Nanobody variants against a YCII-related domain-containing protein

The site on this YCII-related domain-containing protein poses a mixed chemical problem. A helix places nonpolar side chains among charged ones, and the strands beside it offer backbone groups for hydrogen bonding. A binder has to cover the greasy parts while compensating the polar groups for the water it displaces. The structures and binding effects described here, however plausible, are computed and not measured.

Target sequence: MKYVLMFVDTEEFQKEMAAMTDEERARAIRQVEQWFADHADKIGAGSKLQSPDTATTVRLPRDGGEPVITDGPFVEGKEVVSGFCEIEVADLDEALRMVRTWPACPTVEIRPVQTMPPGR

Starting nanobody sequence: EVQLVESGGGVVQPGGSLRLSCAASGSISGLSLMYWYRQAAGIERELIATITSDPSTKYVDSVKGRFTISRDNSENTMYLQMNSLRAEDTGLYYCAARYFTGEGYGKYWGQGTLVTVSS

Modelled complex:
């Protein structure tokens, strides 16, 4: 079963990250490296995203008119997606066991990847 | 932006040895997790070894004791020493790297080097 993990930062966690010393930040990143190493056979593609203030949102009119282009993320909120990775595991229970040891942001969403069944 | 280039593949007899290299175009001296994969014909790519920046190593059972992963950060190069090679070790060997400094944990791939174990 393939899932996407979405790593979600709270405003409080972002403030914690910004307040870290260089040494604290290095230790936090080593913990993330170790988590990826511990599960390396199950983790595929992934990336960390820049802050949501670097986002651009494009809204495409259904009638084919001019796109509406705005700065910022499509949803304004206190929780923001900060990264993602794909995982291949047997089931949700295995995904949950992996995520329980995630050492960084306080929220991780586990979303199954839709597959094309035979015949559709 | 990071490019990885494998080398050292070739044809070898069963029981023989090869040393693969993975040269990175950028520095690997920061926090990076490096990988060796292999792919036999008609099979999905298999992770076979990893090495952390500490370093800490991990192997799949089928290569444990025969293969040794290592890295030389001053040369921006990772290695795979393959001993006691078997016919089932035949395949394309890929290196990969995941970087944890700067912009996150994106993964980069090499193009592969062919290893053939046959008489």
């Amino acid at each position: 079963m393939k899932y996407v993990l979405m790593f979600v930062d709270t405003e409080e966690f972002q403030k914690e990250m910004a307040a870290m010393t260089d040494e604290e930040r290095a230790r936090a990143i080593r913990q993330v490296e170790q988590w990826f190493a511990d599960h390396a056979d199950k983790i595929g593609a992934g990336s960390k995203l820049q802050s949501p203030d670097t986002a651009t949102t494009v809204r495409l009119p259904r009638d084919g008119g001019e796109p509406v282009i705005t700065d910022g993320p499509f949803v304004e909120g206190k929780e923001v997606v900060s990264g993602f990775c794909e995982i291949e595991v047997a089931d949700l229970d295995e995904a949950l066991r992996m995520v329980r040891t995630w050492p960084a942001c306080p929220t991780v969403e586990i979303r199954p990847v839709q597959t094309m069944p035979p015949g559709r | 932006e990071v490019q990885l280039v494998e080398s050292g593949g070739g044809v070898v007899q069963p029981g023989g040895s090869l040393r693969l290299s993975c040269a990175a175009s950028g520095s690997i001296s920061g926090l990076s997790l490096m990988y060796w994969y292999r792919q036999a014909a008609g099979i999905e790519r298999e992770l076979i070894a990893t090495i952390t920046s500490d370093p800490s190593t991990k192997y799949v059972d089928s290569v444990k004791g025969r293969f040794t992963i290592s890295r030389d950060n001053s040369e921006n190069t990772m290695y795979l020493q393959m001993n006691s090679l078997r016919a089932e070790d035949t395949g394309l060997y890929y290196c990969a790297a995941r970087y944890f400094t700067g912009e996150g944990y994106g993964k980069y791939w090499g193009q592969g080097t062919l290893v053939t174990v046959s008489s």

Numbering runs sequentially along each chain and follows no antibody scheme. Each variant is made from and compared with the parent sequence, meaning the best design up to that point.

F100Y adds a hydroxyl to Phe100 in the binder's CDR3, whose ring lies against Val32, Glu33 and Phe36 of the target helix. The prediction is a far worse binder. No reliable bound structure emerges, but one possible reason is that this patch offers the hydroxyl neither room nor a partner.

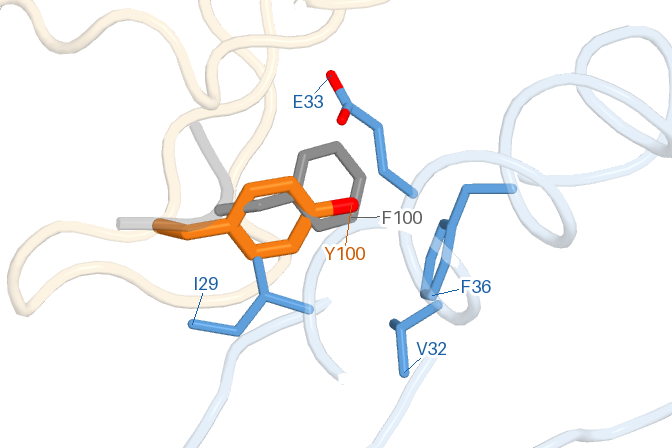
F100Y beside target Ile29, Val32, Glu33 and Phe36, with the old side chain in gray, the new one in orange and target residues in blue. Throughout, dashed lines are the polar contacts of just the one model drawn; the discussion ignores those that don't recur across predictions.

G106E puts an acidic side chain on CDR3 Gly106, which only grazes target Gly46 and Ser47. In this binder, the replacement is predicted to boost binding. Glu106 rests against target Ser47 and hydrogen-bonds to it, while binder Leu31 gains contact with target Glu33. The glutamate probably helps by reaching a polar partner on the strand, and G106E joins the parent sequence.

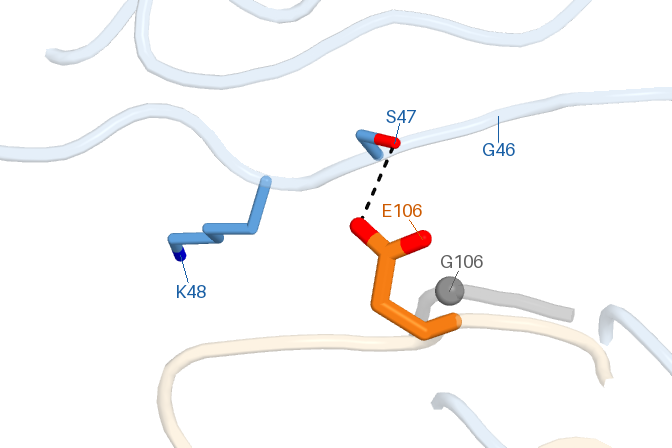
G106E with target Gly46, Ser47 and Lys48.

S32T and L33I alter CDR1, where Ser32 brushes target Glu33 and Leu33 sits on target Phe36 and Ala37. Next to the parent sequence, this variant is computed to bind far worse. Both new residues keep the same partners, although binder Leu31 loses its contact with target Glu33. Two adjacent side chains that branch close to the backbone may shift the loop, but their effects cannot be separated.

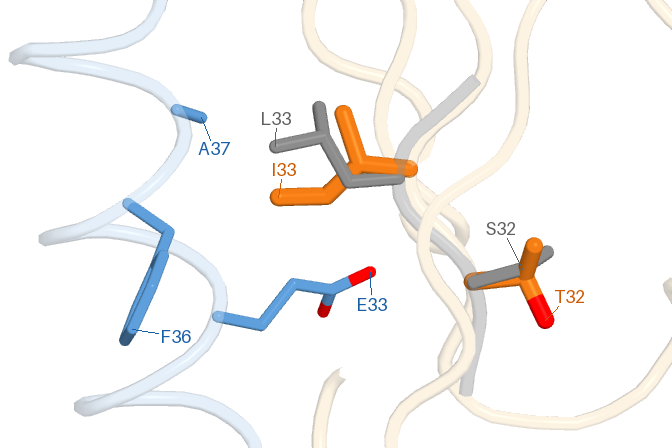
S32T and L33I with target Glu33, Phe36 and Ala37.

S53L, F100W and Y105D come together. Ser53 in CDR2 hydrogen-bonds to target Glu33 through both backbone and side chain, and Phe100 lies on the helix. Tyr105 in CDR3 contacts target Phe7, Phe36 and Gly46 through Lys48, and bonds to the backbone of target Ser47 and Phe84. With these replacements in place, the nanobody is expected to bind far more weakly. Its position on the target is uncertain, though losing the serine hydroxyl, enlarging one ring and trading another for a charge could each contribute.

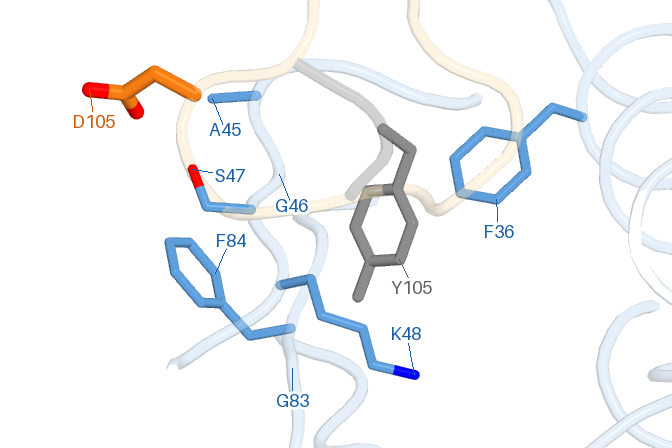
Y105D, overlaid on the parent's pose, with target Phe36, Gly46, Ser47, Lys48 and Phe84.

P55G changes a CDR2 proline with no lasting target contact, and Y105W enlarges the tyrosine lying between target Phe36 and the strands. With both included, the variant is predicted to outbind the parent sequence. Trp105 keeps the tyrosine's packing partners and adds Gly83 and Trp102 of the target, retaining the bond to Phe84 but not the one to Ser47. Gly55 makes no steady contact. The broader ring may explain the gain, though a more flexible CDR2 could also matter. Both replacements are carried forward.

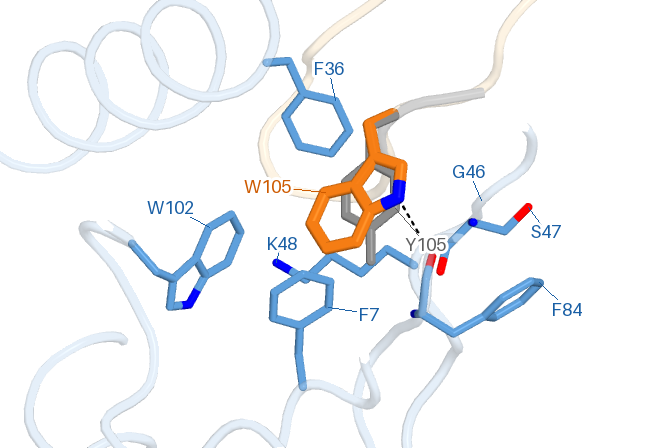
Y105W with target Phe7, Phe36, Ser47, Phe84 and Trp102.

R98F replaces CDR3 Arg98, which leans on target Phe36 and hydrogen-bonds to the backbone of target Gly44. As modeled, it appears to impair binding severely. The complex is too uncertain to supply new contacts, but a phenyl ring cannot donate the arginine's hydrogen bond, which is a likely cost.

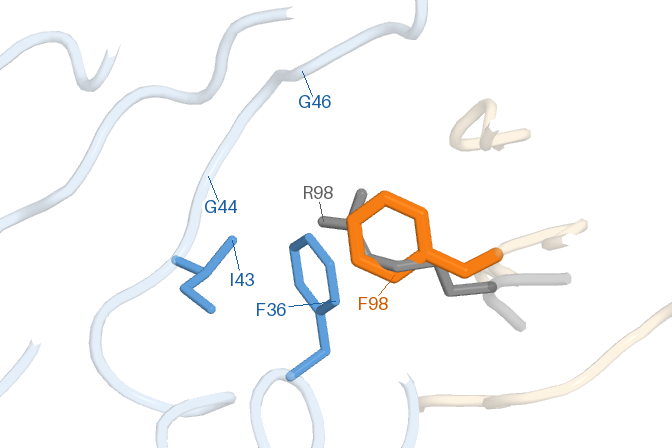
R98F with target Phe36, Ile43, Gly44 and Gly46.

S32R and G102R introduce two arginines, one where Ser32 skims target Glu33 and one where the backbone of CDR3 Gly102 bonds to target Lys48. The computed result is a worse binder. Arg32 still makes only glancing contact, while Arg102 lies against target Arg25 and the Lys48 bond disappears. Repulsion between like charges or the missing bond might contribute, but S32R could equally be responsible.

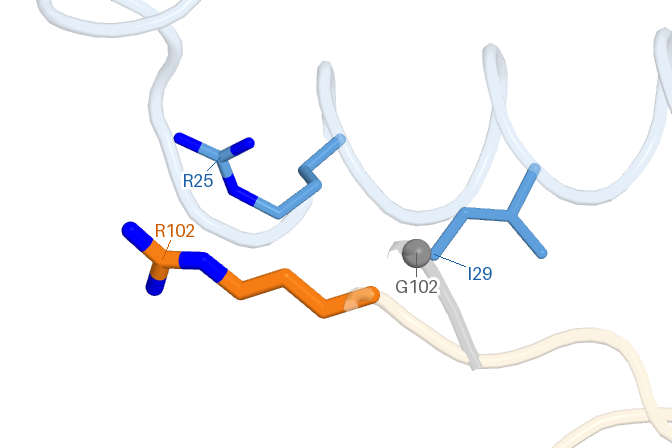
G102R with target Arg25 and Ile29.

L31K and T52K place lysines at CDR1 Leu31, which covers target Ile29, Arg30 and Glu33, and at CDR2 Thr52, which lightly meets target Glu33 and Ala37. In this nanobody, the pair sharply reduces predicted binding. No dependable arrangement is found. Lys31 would bring positive charge near target Arg30, and Lys52 may be too long for the space beside the helix.

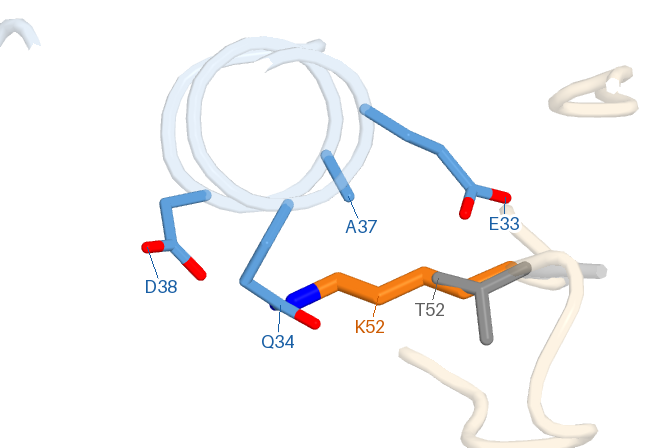
T52K, overlaid on the parent's pose, with target Glu33, Gln34, Ala37 and Asp38.

T52S, G102R and W105Y change the threonine near target Glu33 and Ala37, the glycine bonded to target Lys48, and the tryptophan on the strands. Compared with the parent sequence, this variant is predicted to bind better. Ser52 remains a marginal contact. Arg102 meets target Arg25 despite their like charges, this time keeping the backbone bond to Lys48. Tyr105 gives up target Gly83 and Trp102 but regains the bond to the Ser47 backbone. The fuller hydrogen bonding may help, although no replacement can be credited alone. All three enter the parent sequence.

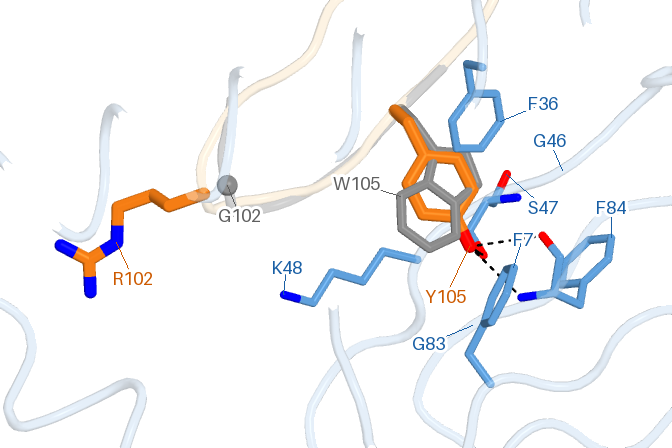
W105Y and G102R with target Phe7, Phe36, Ser47, Lys48 and Phe84.

S53N and K58F affect two polar links from CDR2, those of Ser53 to target Glu33 and of Lys58 to the backbone of target Asp38. With both in place, the expected binding is much weaker. The model does not settle on a complex. Phenylalanine cannot supply the lysine's hydrogen bond, and asparagine may not match the serine's geometry.

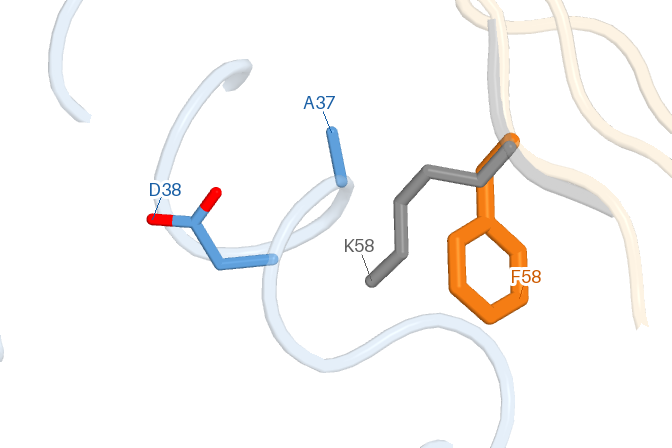
K58F, overlaid on the parent's pose, with target Ala37 and Asp38.

K58F is next paired with F100H, changing the lysine bonded to target Asp38 and the ring on target Val32, Glu33 and Phe36. As long as it carries both, the binder is predicted to fall far short of the parent sequence. There are no trustworthy new contacts to inspect. The smaller, more polar histidine may cover the helix poorly, but losing the lysine could be enough by itself.

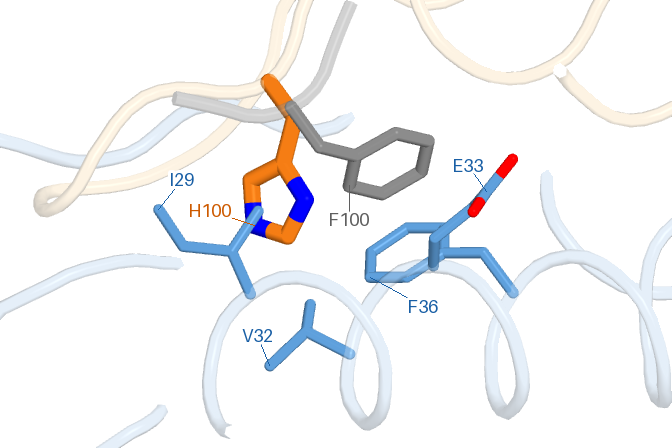
F100H, overlaid on the parent's pose, with target Ile29, Val32, Glu33 and Phe36.

L31I, S32V and G104A alter Leu31, which rests on target Ile29, Arg30 and Glu33, along with Ser32 and CDR3 Gly104, which just reach target Glu33 and Lys48 respectively. Modeled together, they appear to weaken binding greatly. The binder cannot be placed with confidence, so contacts do not explain the result. Extra bulk close to the backbone might disturb either loop.

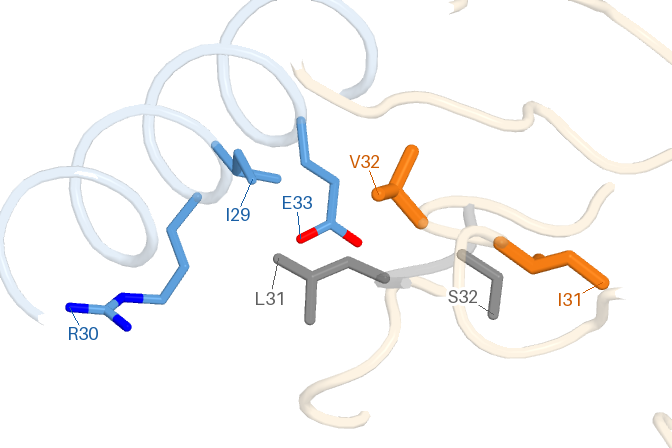
L31I and S32V, overlaid on the parent's pose, with target Ile29, Arg30 and Glu33.

L33V shortens the leucine on target Phe36 and Ala37, while S56T changes a CDR2 serine with no persistent target contact. The prediction is a much poorer binder. Val33 touches target Glu33 and Ala37 but no longer Phe36, and Thr56 finds no steady partner. Binder Arg98 gains a bond to the backbone of target Gly46, while binder Arg102 loses its bond to target Lys48. Together with the earlier isoleucine variant, this suggests that leucine's shape matters at position 33, though neither variant isolates it.

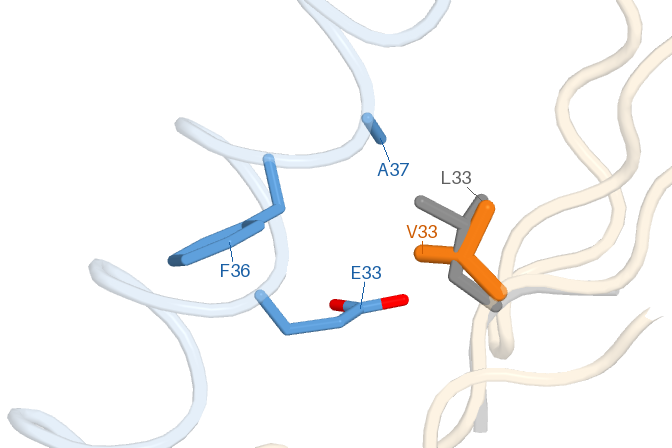
L33V with target Glu33, Phe36 and Ala37.

L33Y and Y105Q replace two binder residues that touch target Phe36, with Tyr105 also bonded to the strand backbone. In this binder, the combination causes a large drop in computed binding. No convincing complex is obtained. Tyrosine may crowd the helix at position 33, and glutamine lacks the flat aromatic face that position 105 presents to the strands.

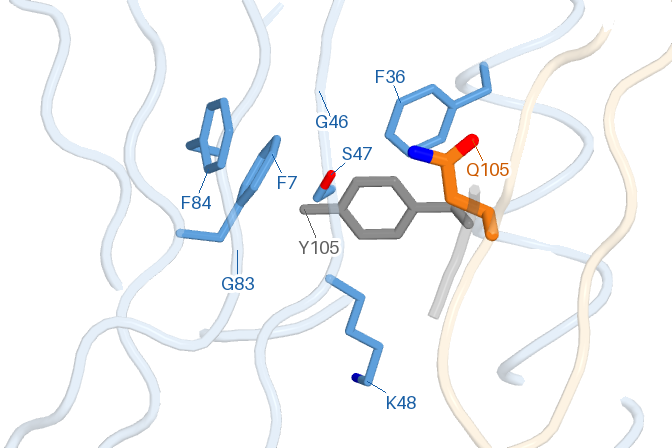
Y105Q with target Phe7, Phe36, Ser47, Lys48 and Phe84.

L31G, R98G and Y105W remove the leucine side chain on target Ile29, Arg30 and Glu33, remove the arginine side chain spanning target Phe36 and Gly44, and enlarge the ring on the strands. Beside the parent sequence, the variant is predicted to bind far less well. Its binding geometry is unresolved. Because an earlier parent accommodates Trp105, the two glycines are the likelier cause, sacrificing contact surface and perhaps loosening the loops.

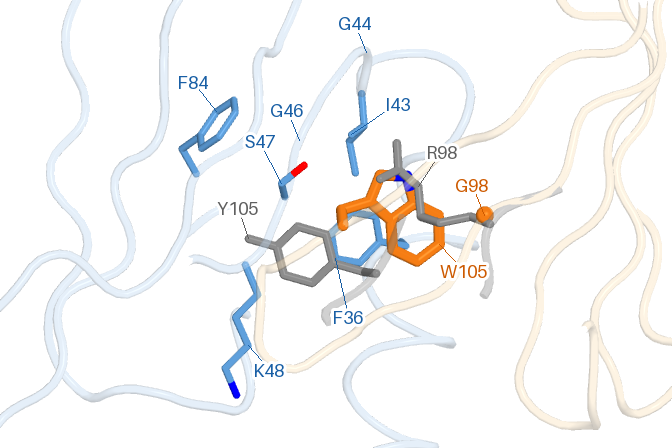
Y105W and R98G, overlaid on the parent's pose, with target Phe36, Gly44, Ser47, Lys48 and Phe84.

K58I changes only the CDR2 lysine that bonds to the backbone of target Asp38. With isoleucine in place, the nanobody is expected to bind far worse. Ile58 makes no such bond and scarcely reaches target Ala37. Lysine probably suits this position because its long chain delivers an amino group to a carbonyl near the end of the helix.

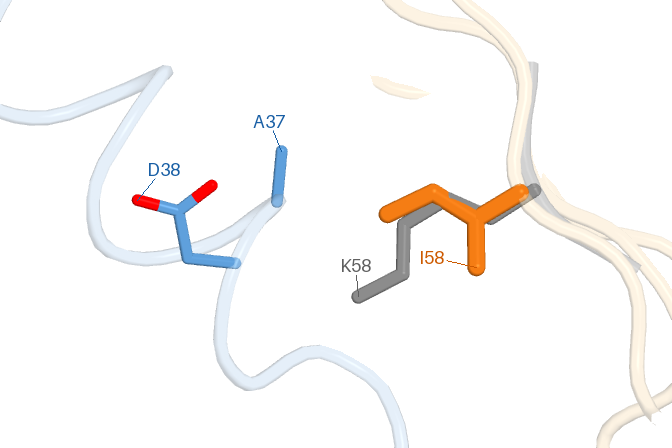
K58I with target Ala37 and Asp38.

R102Y replaces the CDR3 arginine that lies against target Arg25 and bonds through its backbone to target Lys48. With this replacement included, predicted binding tracks the parent sequence closely. Tyr102 keeps both interactions, adds contact with target Met17 and removes the pairing of like charges. These apparent advantages bring no clear gain, which suggests that the charge here matters little. The parent keeps Arg102.

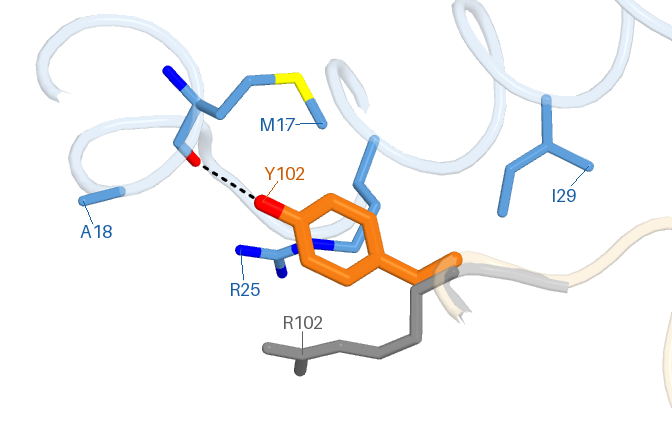
R102Y with target Met17, Ala18, Arg25 and Ile29.

R98F is now made in the current parent sequence, where Arg98 still contacts target Phe36 and the Gly44 backbone. Modeled in this setting, it appears to impair binding heavily. Phe98 sits against target Phe36 and Gly46 without the Gly44 bond. Binder Tyr105 gains a backbone-to-backbone bond with target Lys48, but binder Arg102 and Glu106 lose their bonds to target Lys48 and Ser47. Added packing seems a poor substitute for the polar links along CDR3.

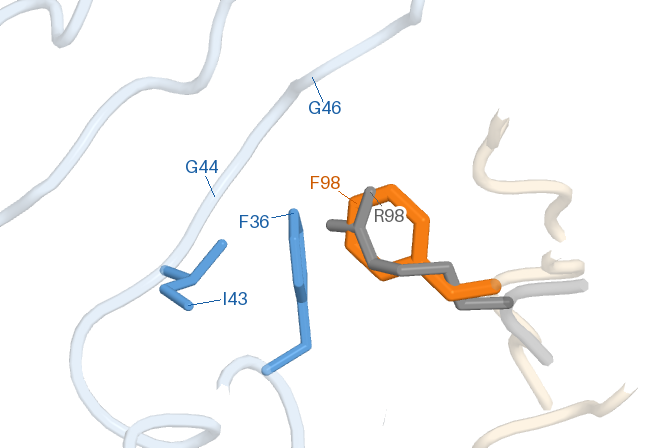
R98F with target Phe36, Ile43, Gly44 and Gly46.

R98Q puts a shorter, neutral amide in place of the same arginine on target Phe36 and Gly44. The prediction is a worse binder. Gln98 keeps contact with Phe36 but not the Gly44 bond. Binder Arg102 also loses its bond to target Lys48, and binder Tyr105 loses contact with target Phe7 and Gly46. Polarity alone seems insufficient, and the arginine's reach may help seat the rest of the loop.

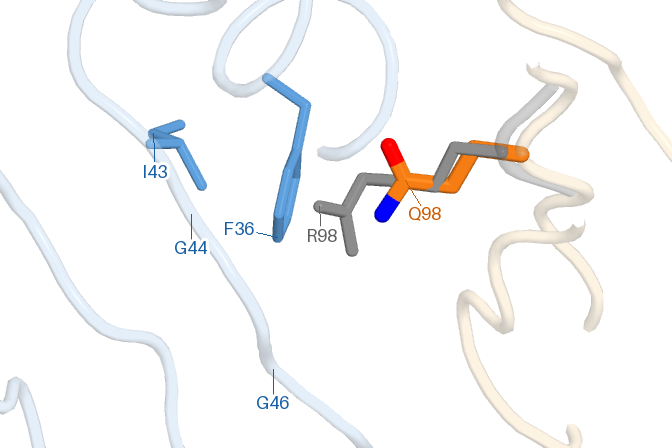
R98Q with target Phe36, Ile43, Gly44 and Gly46.

The best design overall carries T52S, P55G, G102R and G106E, with position 105 back at tyrosine. It is predicted to bind far better than the starting nanobody, and its interface is modeled with confidence.

Final sequence: EVQLVESGGGVVQPGGSLRLSCAASGSISGLSLMYWYRQAAGIERELIATISSDGSTKYVDSVKGRFTISRDNSENTMYLQMNSLRAEDTGLYYCAARYFTREGYEKYWGQGTLVTVSS

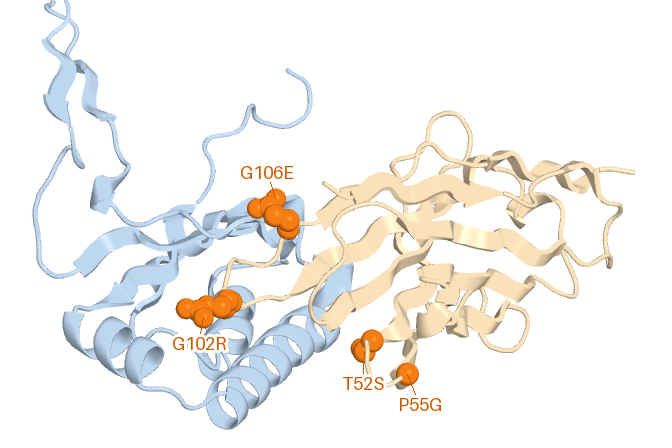
The whole final complex, with the target in pale blue, the binder in pale orange and side chains that differ from the start as orange spheres.

The predictions favor a binder that surrounds target Phe36 and covers the neighboring helix with well-fitted nonpolar side chains. Binder Leu31, Leu33 and Phe100 provide this cover, and at position 100 even an added hydroxyl is strongly disfavored. The case for the two leucines rests on combined replacements. Framework Leu47 also touches target Ala40 and Asp41, but is never varied. Against the strands, the favored designs have a large aromatic residue at binder position 105, either tyrosine or tryptophan, that can also donate a hydrogen bond to the target backbone.

Around this core, the predictions favor polar groups with the reach to meet specific partners: binder Arg98 for the backbone of target Gly44, Lys58 for the backbone of target Asp38, Glu106 for target Ser47 and, on less direct evidence, Ser53 for target Glu33. Binder position 102 accepts arginine or tyrosine, both with a backbone bond to target Lys48. The changes to avoid are those that trade the long hydrogen-bond donors for nonpolar or shorter side chains, add polarity at position 100 or, judging from combined replacements, remove the ring at position 105 or introduce branching next to the CDR1 backbone.